Designing a minibinder against a DUF4412 domain-containing protein

Methionine is the signature residue of this site, recurring across the strands and loops of the target, a DUF4412 domain-containing protein from the Bacteroidota/Chlorobiota group. Its flexible, nonpolar side chain can mould itself around a neighbour. The binder has 64 residues and three helices.

Target: MRIRLFILGTIAAMLLSCGQKADKNSSNPDATAKEIAQEIADTKSYYIEYKTTMDMQGMKSTSVSKQWIDIKNDRLVMETETENEMMGQKTKESALTIGKDGYTYVISLTNKTGLKMKSDGNEEDPMDNIKPDDNETFRQMIEKEGGKIIGNEDFLGKNCIVIEMTSEGTTMKMWYYKGIPLKMTSDAYVMEAVKFEEGISIPDSKLEIPEDITISEMPVMN

Starting binder: MKILEKFNKRFADADDDDLDEILSLLGLIPPSSNSSSSFLKESRIQFKIFAKVSLIFLKAAKKL

Backbone model:
Amino acid sequence: MRIRLFILGTIAAMLLSCGQKADKNSSNPDATAKEIAQEIADTKSYYIEYKTTMDMQGMKSTSVSKQWIDIKNDRLVMETETENEMMGQKTKESALTIGKDGYTYVISLTNKTGLKMKSDGNEEDPMDNIKPDDNETFRQMIEKEGGKIIGNEDFLGKNCIVIEMTSEGTTMKMWYYKGIPLKMTSDAYVMEAVKFEEGISIPDSKLEIPEDITISEMPVMN
Amino acid sequence: MKILEKFNKRFADADDDDLDEILSLLGLIPPSSNSSSSFLKESRIQFKIFAKVSLIFLKAAKKL
């Protein structure tokens, strides 16, 4: 399996929880980008726990990912347990991702190896220079990239914008609450948040890099 | 926000070898199996779709 699905569900799920009482614009795809941005930008900290299953071509994968996200202090911790099965053979993997001090550490606890990546560079990105028109709606932004808004649906008691996008014959459906995906599906893949708690800080002990890990530094690429 | 943003951008722009290395570390592809290329290709496509939608939200949030 290419199990980027767990990375996708884990990492991109970090678009922002707004712990604010305002979900009137963040759930309205016809609000302007400026109106939605105010609700999204007040993101503070949250805990989210995902369950993911994948069943494709005789490979089965299940995982649980526990994530502590601290937007204001630019820190995160993700703990992932994955069970893979292929042709009756089961393997278990345990992984840890820690973001702090301008670095992201991606660690296999199973293999005792990891990768350190710099995350605070000032590199220019074409997306960094793109500004939406003040009157452009979120729907227009999605449609410009080939996606479509299906509507709104409650999930975990949260009103989500549901987005569908197809590329290269693959269709994904995604439920976003204030920029946080709570559910994602494709033909062979289901990711669902099973717990979501706003206002949760990261326990200090979880930010410690384990001592017995061989960590390689990935070069900064522009 | 920076860590999340840069991590997503790195995956959106990563070549397949770098991405496969990270996936392997996370236990998300079987170690050293010659993974089916269709399995890998499907996962890469899903990642690109998800990264694109996530970046649209980031772009909206940067309006402030």

Every structure and every verdict on binding here is computed, not measured. Each mutant is made from the current lead, the best design so far, and compared with it.

1. Q: Does F39→W leave predicted binding intact?

A: Yes, and it improves it. On binder helix 3, F39 lies against target M1, R2, M56 and M59. Tryptophan keeps M56 and M59 and exchanges the other partners for M86. Its broader ring probably suits this methionine cluster. The mutant becomes the current lead.

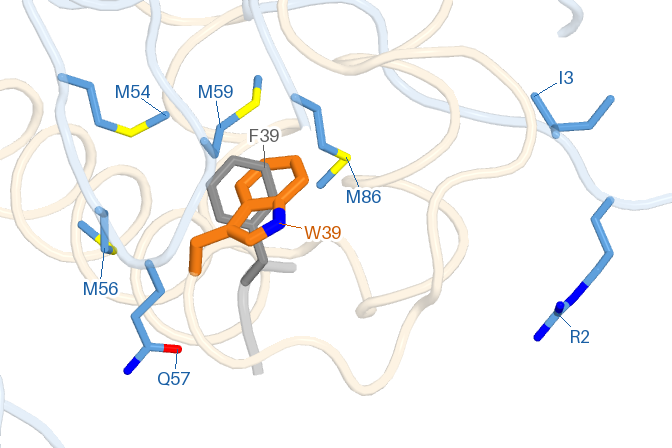
F39→W near target M56, M59 and M86, with the old side chain gray, the new one orange and target residues blue. The close-ups each come from a single predicted structure, whose polar contacts are dashed; the text follows the consensus of the predictions, so the two can differ.

2. Q: If we introduce L25→M, should we expect the binder to improve?

A: No, expect no meaningful change. L25, on binder helix 2, touches target L115. Methionine also reaches V106, I107, S108 and G114, but this wider contact brings no computed gain. The lead stays.

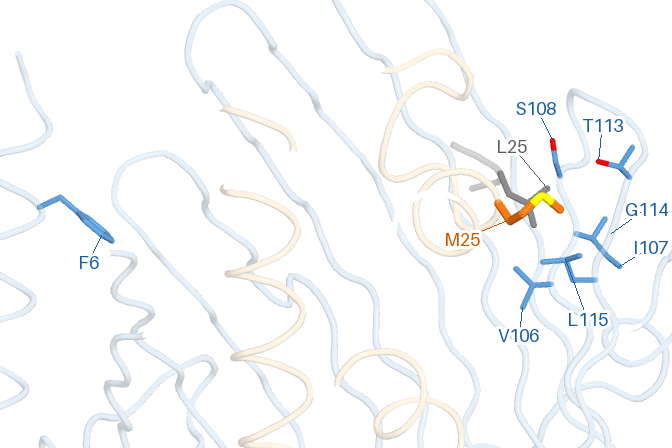
L25→M beside target V106, I107, S108, G114 and L115.

3. Q: What consequence does E42→A/L58→A have for binding?

A: Essentially none is predicted. On binder helix 3, E42 rests on target M56 and hydrogen-bonds to T170, and alanine does neither. Binder L58 has no lasting partner, and A58 only grazes target S17. Both original side chains appear dispensable here, but the lead is unchanged.

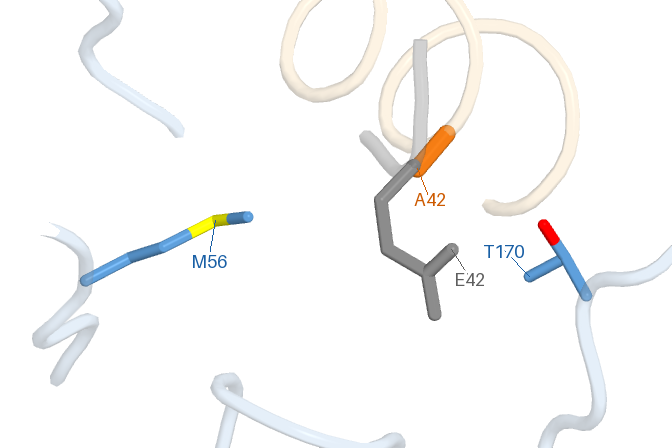
E42→A near target M56 and T170.

4. Q: Would ordering L25→H/P31→S give us a better binder?

A: Yes, a better one by prediction. Binder H25 keeps leucine's contact with target L115, adds V106, T113 and G114, and hydrogen-bonds to T113. In the following binder loop, S31 brushes target E93 and N111, where proline made no regular contact. Since methionine's wider reach did not help, histidine's polar bond is a plausible advantage, though serine may contribute. Both replacements enter the lead.

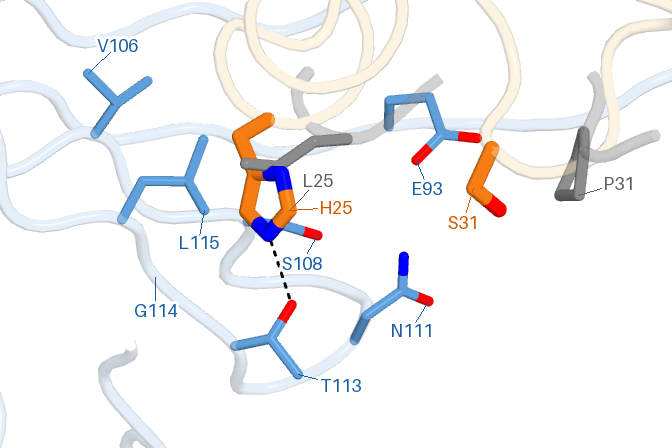
L25→H/P31→S among target E93, V106, N111, T113, G114 and L115.

5. Q: Put plainly, does E42→F/F50→H help or harm binding?

A: It harms predicted binding. On binder helix 3, F42 extends from target M56 to M54, T170, A188 and Y189, while H50 keeps target M184 but loses P181. The added ring might crowd its neighbours, or histidine might suit its nonpolar surroundings poorly. The lead stands.

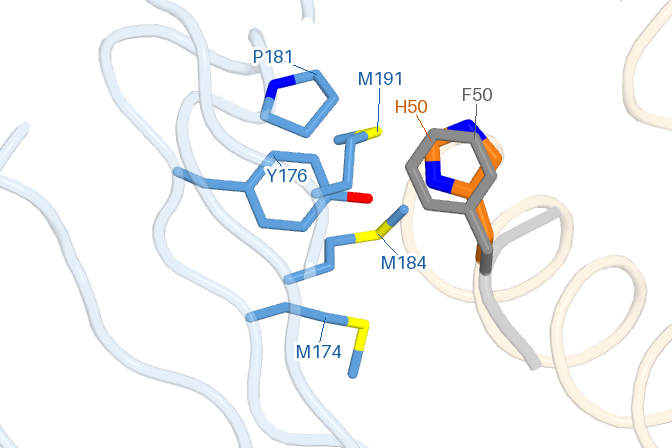
F50→H near target M174, Y176, P181 and M184.

6. Q: Does R10→I/N34→D/F50→Q/K63→N leave binding intact?

A: Yes, and the model improves it. On binder helix 1, I10 gives up arginine's hydrogen bond to the target P219 backbone and sits between M117 and M221, a natural setting for a nonpolar group. Binder N63 trades a salt bridge with target D134 for contact with P132, and neighbouring binder K62 pairs with target D128. Binder position 34 stays off the interface. Binder Q50 loses target P181 just as histidine did, so that contact seems nonessential. Credit cannot be divided, and all four replacements carry forward.

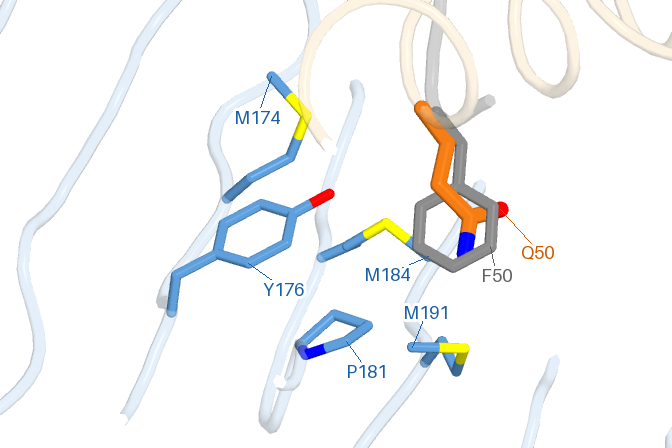
F50→Q near target M174, Y176, P181 and M184.

7. Q: If we introduce Q46→M, should we expect an improvement?

A: No, expect much the same binding. Q46, on binder helix 3, contacts target T170, M172 and Y189 and hydrogen-bonds to S186. Methionine loses that bond and T170 but picks up M56. Nonpolar contact may make up the difference. The lead keeps glutamine.

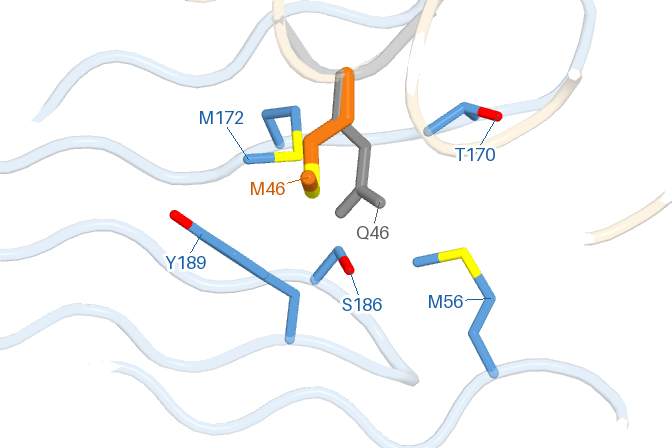
Q46→M among target M56, T170, M172, S186 and Y189.

8. Q: What does F7→Y/S31→L/E42→V/I45→V do to binding?

A: Predicted binding is about unchanged. On binder helix 1, F7 sits against target T97, T104, V106 and M117, whereas tyrosine meets L76 and M78. Binder L31 loses serine's hydrogen bond to target N111, V42 adds target M54, and V45 retains target S167, E168 and T170. Gains and losses may cancel. Nothing is adopted.

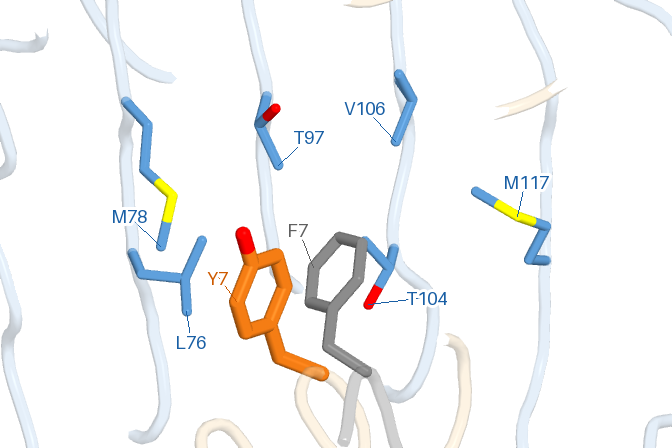
F7→Y among target L76, M78, T97, T104, V106 and M117.

9. Q: Would ordering M1→G/A14→L/E42→V/S54→I give us a better binder?

A: No, a far worse one is predicted. Binder M1 spreads over target I69, D70, I71, D74, R75 and L76, while glycine merely grazes D74. On binder helix 3, I54 touches target Y176 but cannot hydrogen-bond to it as serine does. Binder L14 remains peripheral, and V42 behaves as in mutant 8. The missing methionine and the missing bond are the likeliest causes. The lead holds.

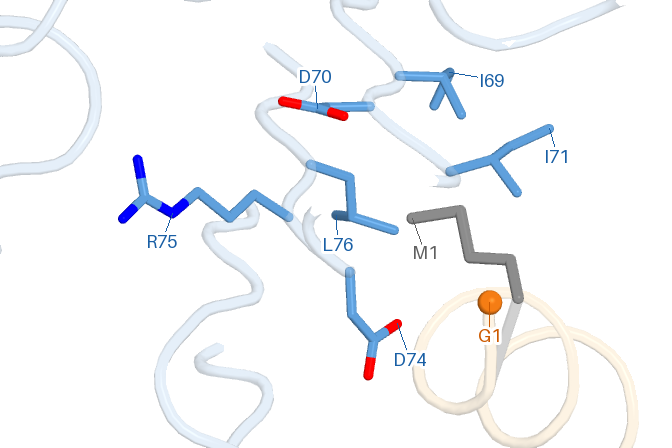
M1→G beside target I69, D70, I71, D74, R75 and L76.

10. Q: In plain terms, does D18→R/L26→E help or harm?

A: It harms binding in the model. On binder helix 2, R18 exchanges aspartate's contact with target M221 for M218, V220 and a hydrogen bond to the P219 backbone. Binder E26 still meets target V106, but now sets a charge against a nonpolar side chain. That may outweigh whatever arginine adds. Neither replacement is kept.

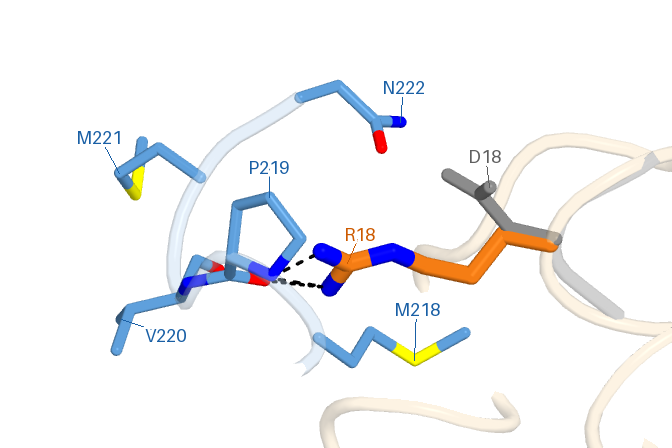
D18→R along target M218, P219, V220 and M221.

11. Q: Does Q46→L/S54→N leave binding intact?

A: Yes, predicted binding is essentially untouched. Binder L46 loses the bond to target S186 but keeps T170, M172 and Y189 and adds M56. Binder N54 preserves serine's hydrogen bond to target Y176, which may be why it is tolerated. The lead is unchanged.

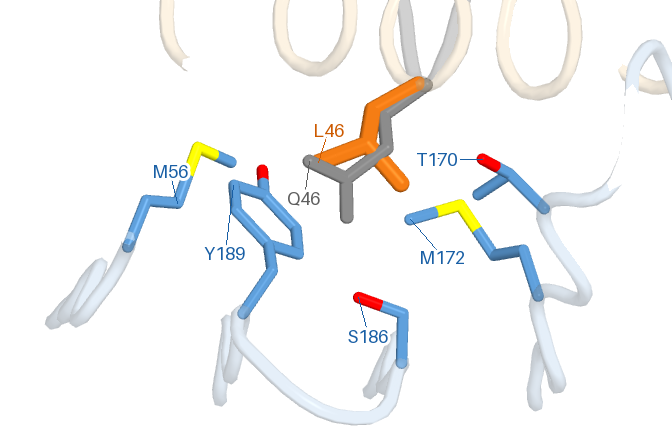
Q46→L among target M56, T170, M172, S186 and Y189.

12. Q: If we introduce F7→Y/A14→S, should we expect an improvement?

A: No, expect a decline. Binder Y7 again leaves target T97, T104, V106 and M117, this time touching only M78. In the binder loop, S14 skims target M221 much as alanine does. Tyrosine's hydroxyl may fit phenylalanine's niche badly, but mutant 8 carries it without net loss, so the cost may depend on the accompanying replacements. The lead stays.

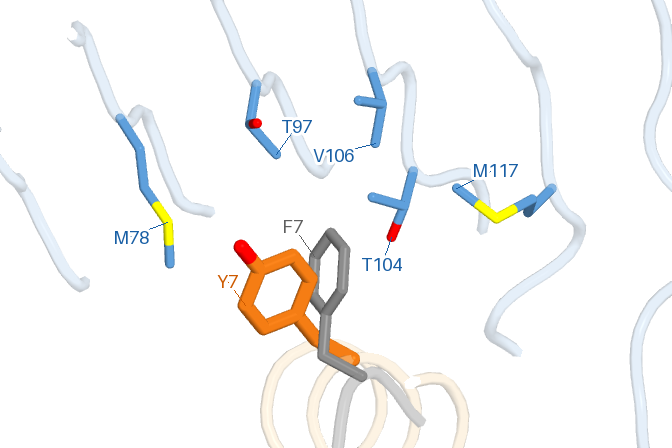
F7→Y near target M78, T97, T104, V106 and M117.

13. Q: What consequence does K2→N/S38→M/I45→L/F47→V have for binding?

A: None of note is computed. Binder N2 trades a backbone hydrogen bond to target D74 and contact with D120 for I71. On binder helix 3, M38 settles against target M56 and Q57, L45 keeps target E168 and T170 but drops S167, and position 47 still has no steady partner. Binder M1 loses target I69, D70 and I71 while binder L4 takes up I69 and I71, perhaps compensating. The lead remains.

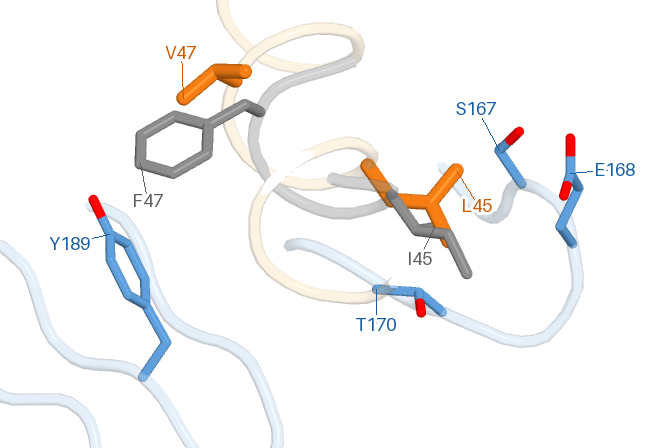
I45→L/F47→V near target S167, E168, T170 and Y189.

14. Q: Would ordering F47→L/A61→R give us a better binder?

A: No, the prediction is a worse one. Binder position 47 is out of contact either way. Near the end of binder helix 3, A61 just brushes target A37, while arginine presses on I40 and A41. A long, charged side chain may sit poorly on that nonpolar patch. Binder F7 also loses target V106 and M117. The mutant is set aside.

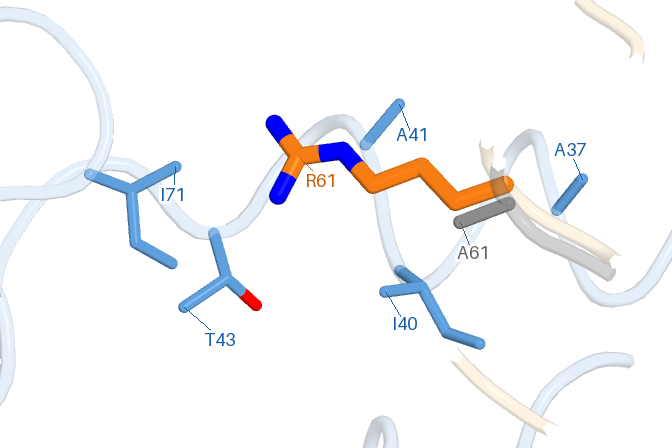
A61→R beside target A37, I40 and A41.

15. Q: Simply put, does I49→A help or harm?

A: It harms predicted binding. From the middle of binder helix 3, I49 fills a patch formed by target M165, S167, T170, M172 and M174. Alanine reaches only M172. As this is the sole replacement, the decline belongs to it, most likely through lost nonpolar packing. The lead keeps isoleucine.

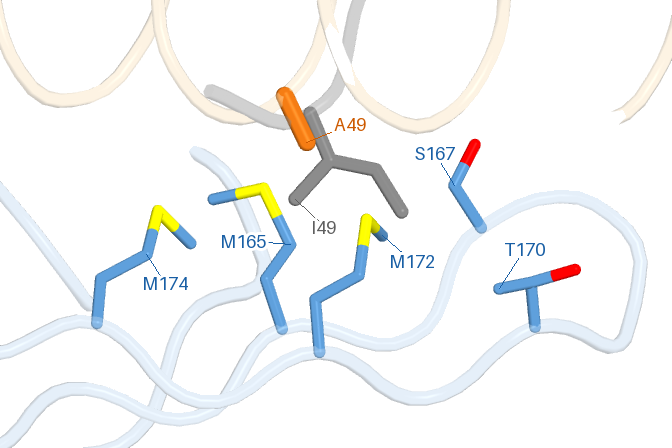
I49→A among target M165, S167, T170, M172 and M174.

16. Q: Does F7→N/Q46→E/K52→I/S54→I leave binding intact?

A: No, predicted binding is severely impaired, and the binder shifts on the target. Binder N7 hydrogen-bonds to target T104 and S119 but abandons T97, V106 and M117. Binder E46 keeps the bond to target S186, loses Y189 and brings a charge next to M172. Binder I52 adds target E145 to M165, and I54 leaves target Y176 for L15. Any of these could contribute, though S54→I also appears in the sharp drop of mutant 9. The lead stands.

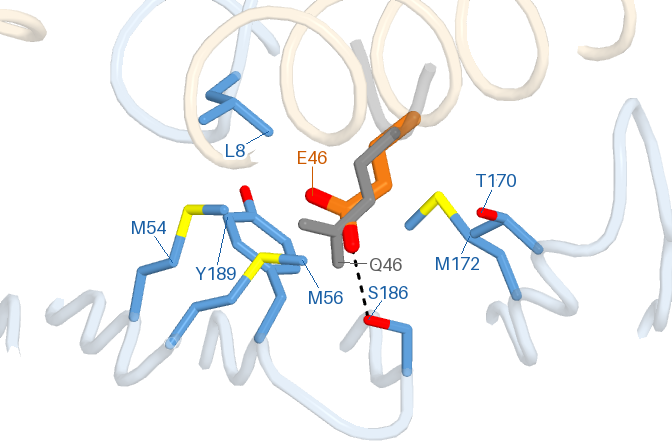
Q46→E among target M56, T170, M172, S186 and Y189.

17. Q: If we introduce F57→I/A61→L, should we expect an improvement?

A: No, expect weaker binding. On binder helix 3, F57 contacts target I40, F138, I163, Y176 and G179, and isoleucine loses I40 and I163. Binder L61 pushes against target A37 and I40, while binder I56 and A60 lose target F138 and M141 respectively. An underfilled pocket, extra bulk at 61, or both may unseat this end of the helix. The lead is retained.

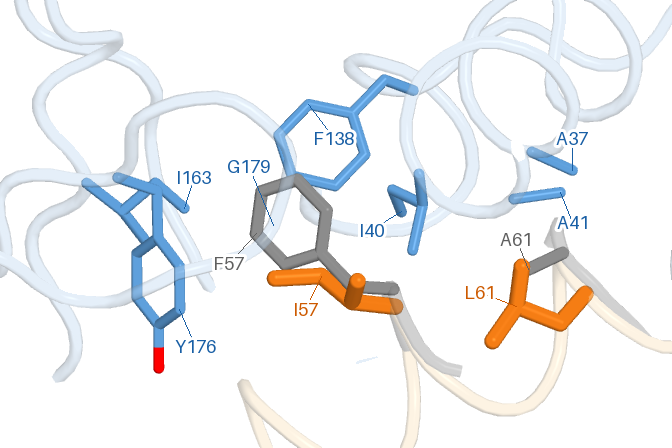
F57→I/A61→L among target A37, I40, F138, I163, Y176 and G179.

18. Q: What consequence does Q46→L have for binding?

A: Predicted binding stays about the same. Binder L46 keeps glutamine's contacts with target T170, M172 and Y189 without the hydrogen bond to S186. As with methionine, filling the space seems to be enough. The lead does not change.

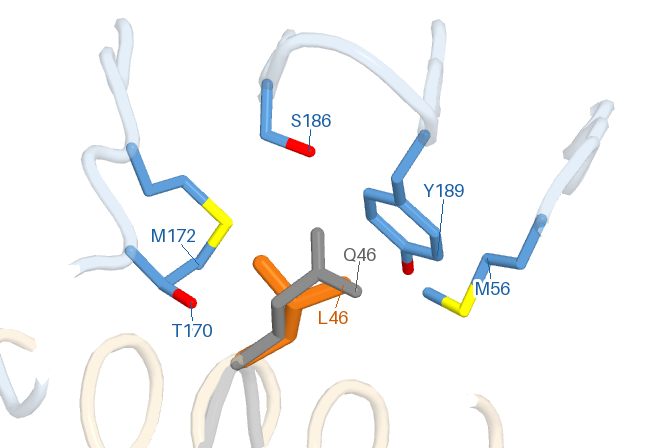
Q46→L near target T170, M172, S186 and Y189.

The best design overall is mutant 6, carrying R10→I/L25→H/P31→S/N34→D/F39→W/F50→Q/K63→N. Its predicted binding is far better than that of the starting binder, and its interface is modelled with confidence.

Final binder: MKILEKFNKIFADADDDDLDEILSHLGLIPSSSDSSSSWLKESRIQFKIQAKVSLIFLKAAKNL

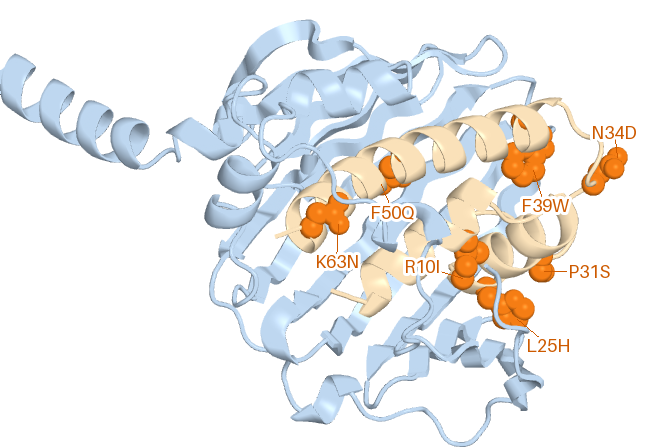
The final complex, with the target pale blue, the binder pale orange and side chains that differ from the start as orange spheres.

The predictions favor a binder that lays nonpolar side chains from helix 3 across the target's methionines. The clearest evidence is for tryptophan at binder 39, by target M56 and M59, and for isoleucine rather than alanine at binder 49, by target M165, M172 and M174. Combined replacements suggest keeping phenylalanine at binder 57 in the pocket by target F138 and Y176, a small residue at 61, and a hydrogen-bonding serine or asparagine at 54 facing target Y176.

Elsewhere, also on combined evidence, they favor binder M1 along the target stretch from I69 to L76, F7 and L26 against target V106, I10 between target M117 and M221, and H25 bonded to target T113. Binder 46 accepts glutamine, methionine or leucine, and alanine is tolerated at 42 and 58.

The predictions argue against shrinking binder 49 and, less certainly, against glycine at 1, asparagine at 7, a charge at 26, isoleucine at 54 or 57, and bulk at 61. Extra contacts alone do not ensure better predicted binding, so the side chain has to suit the patch it meets.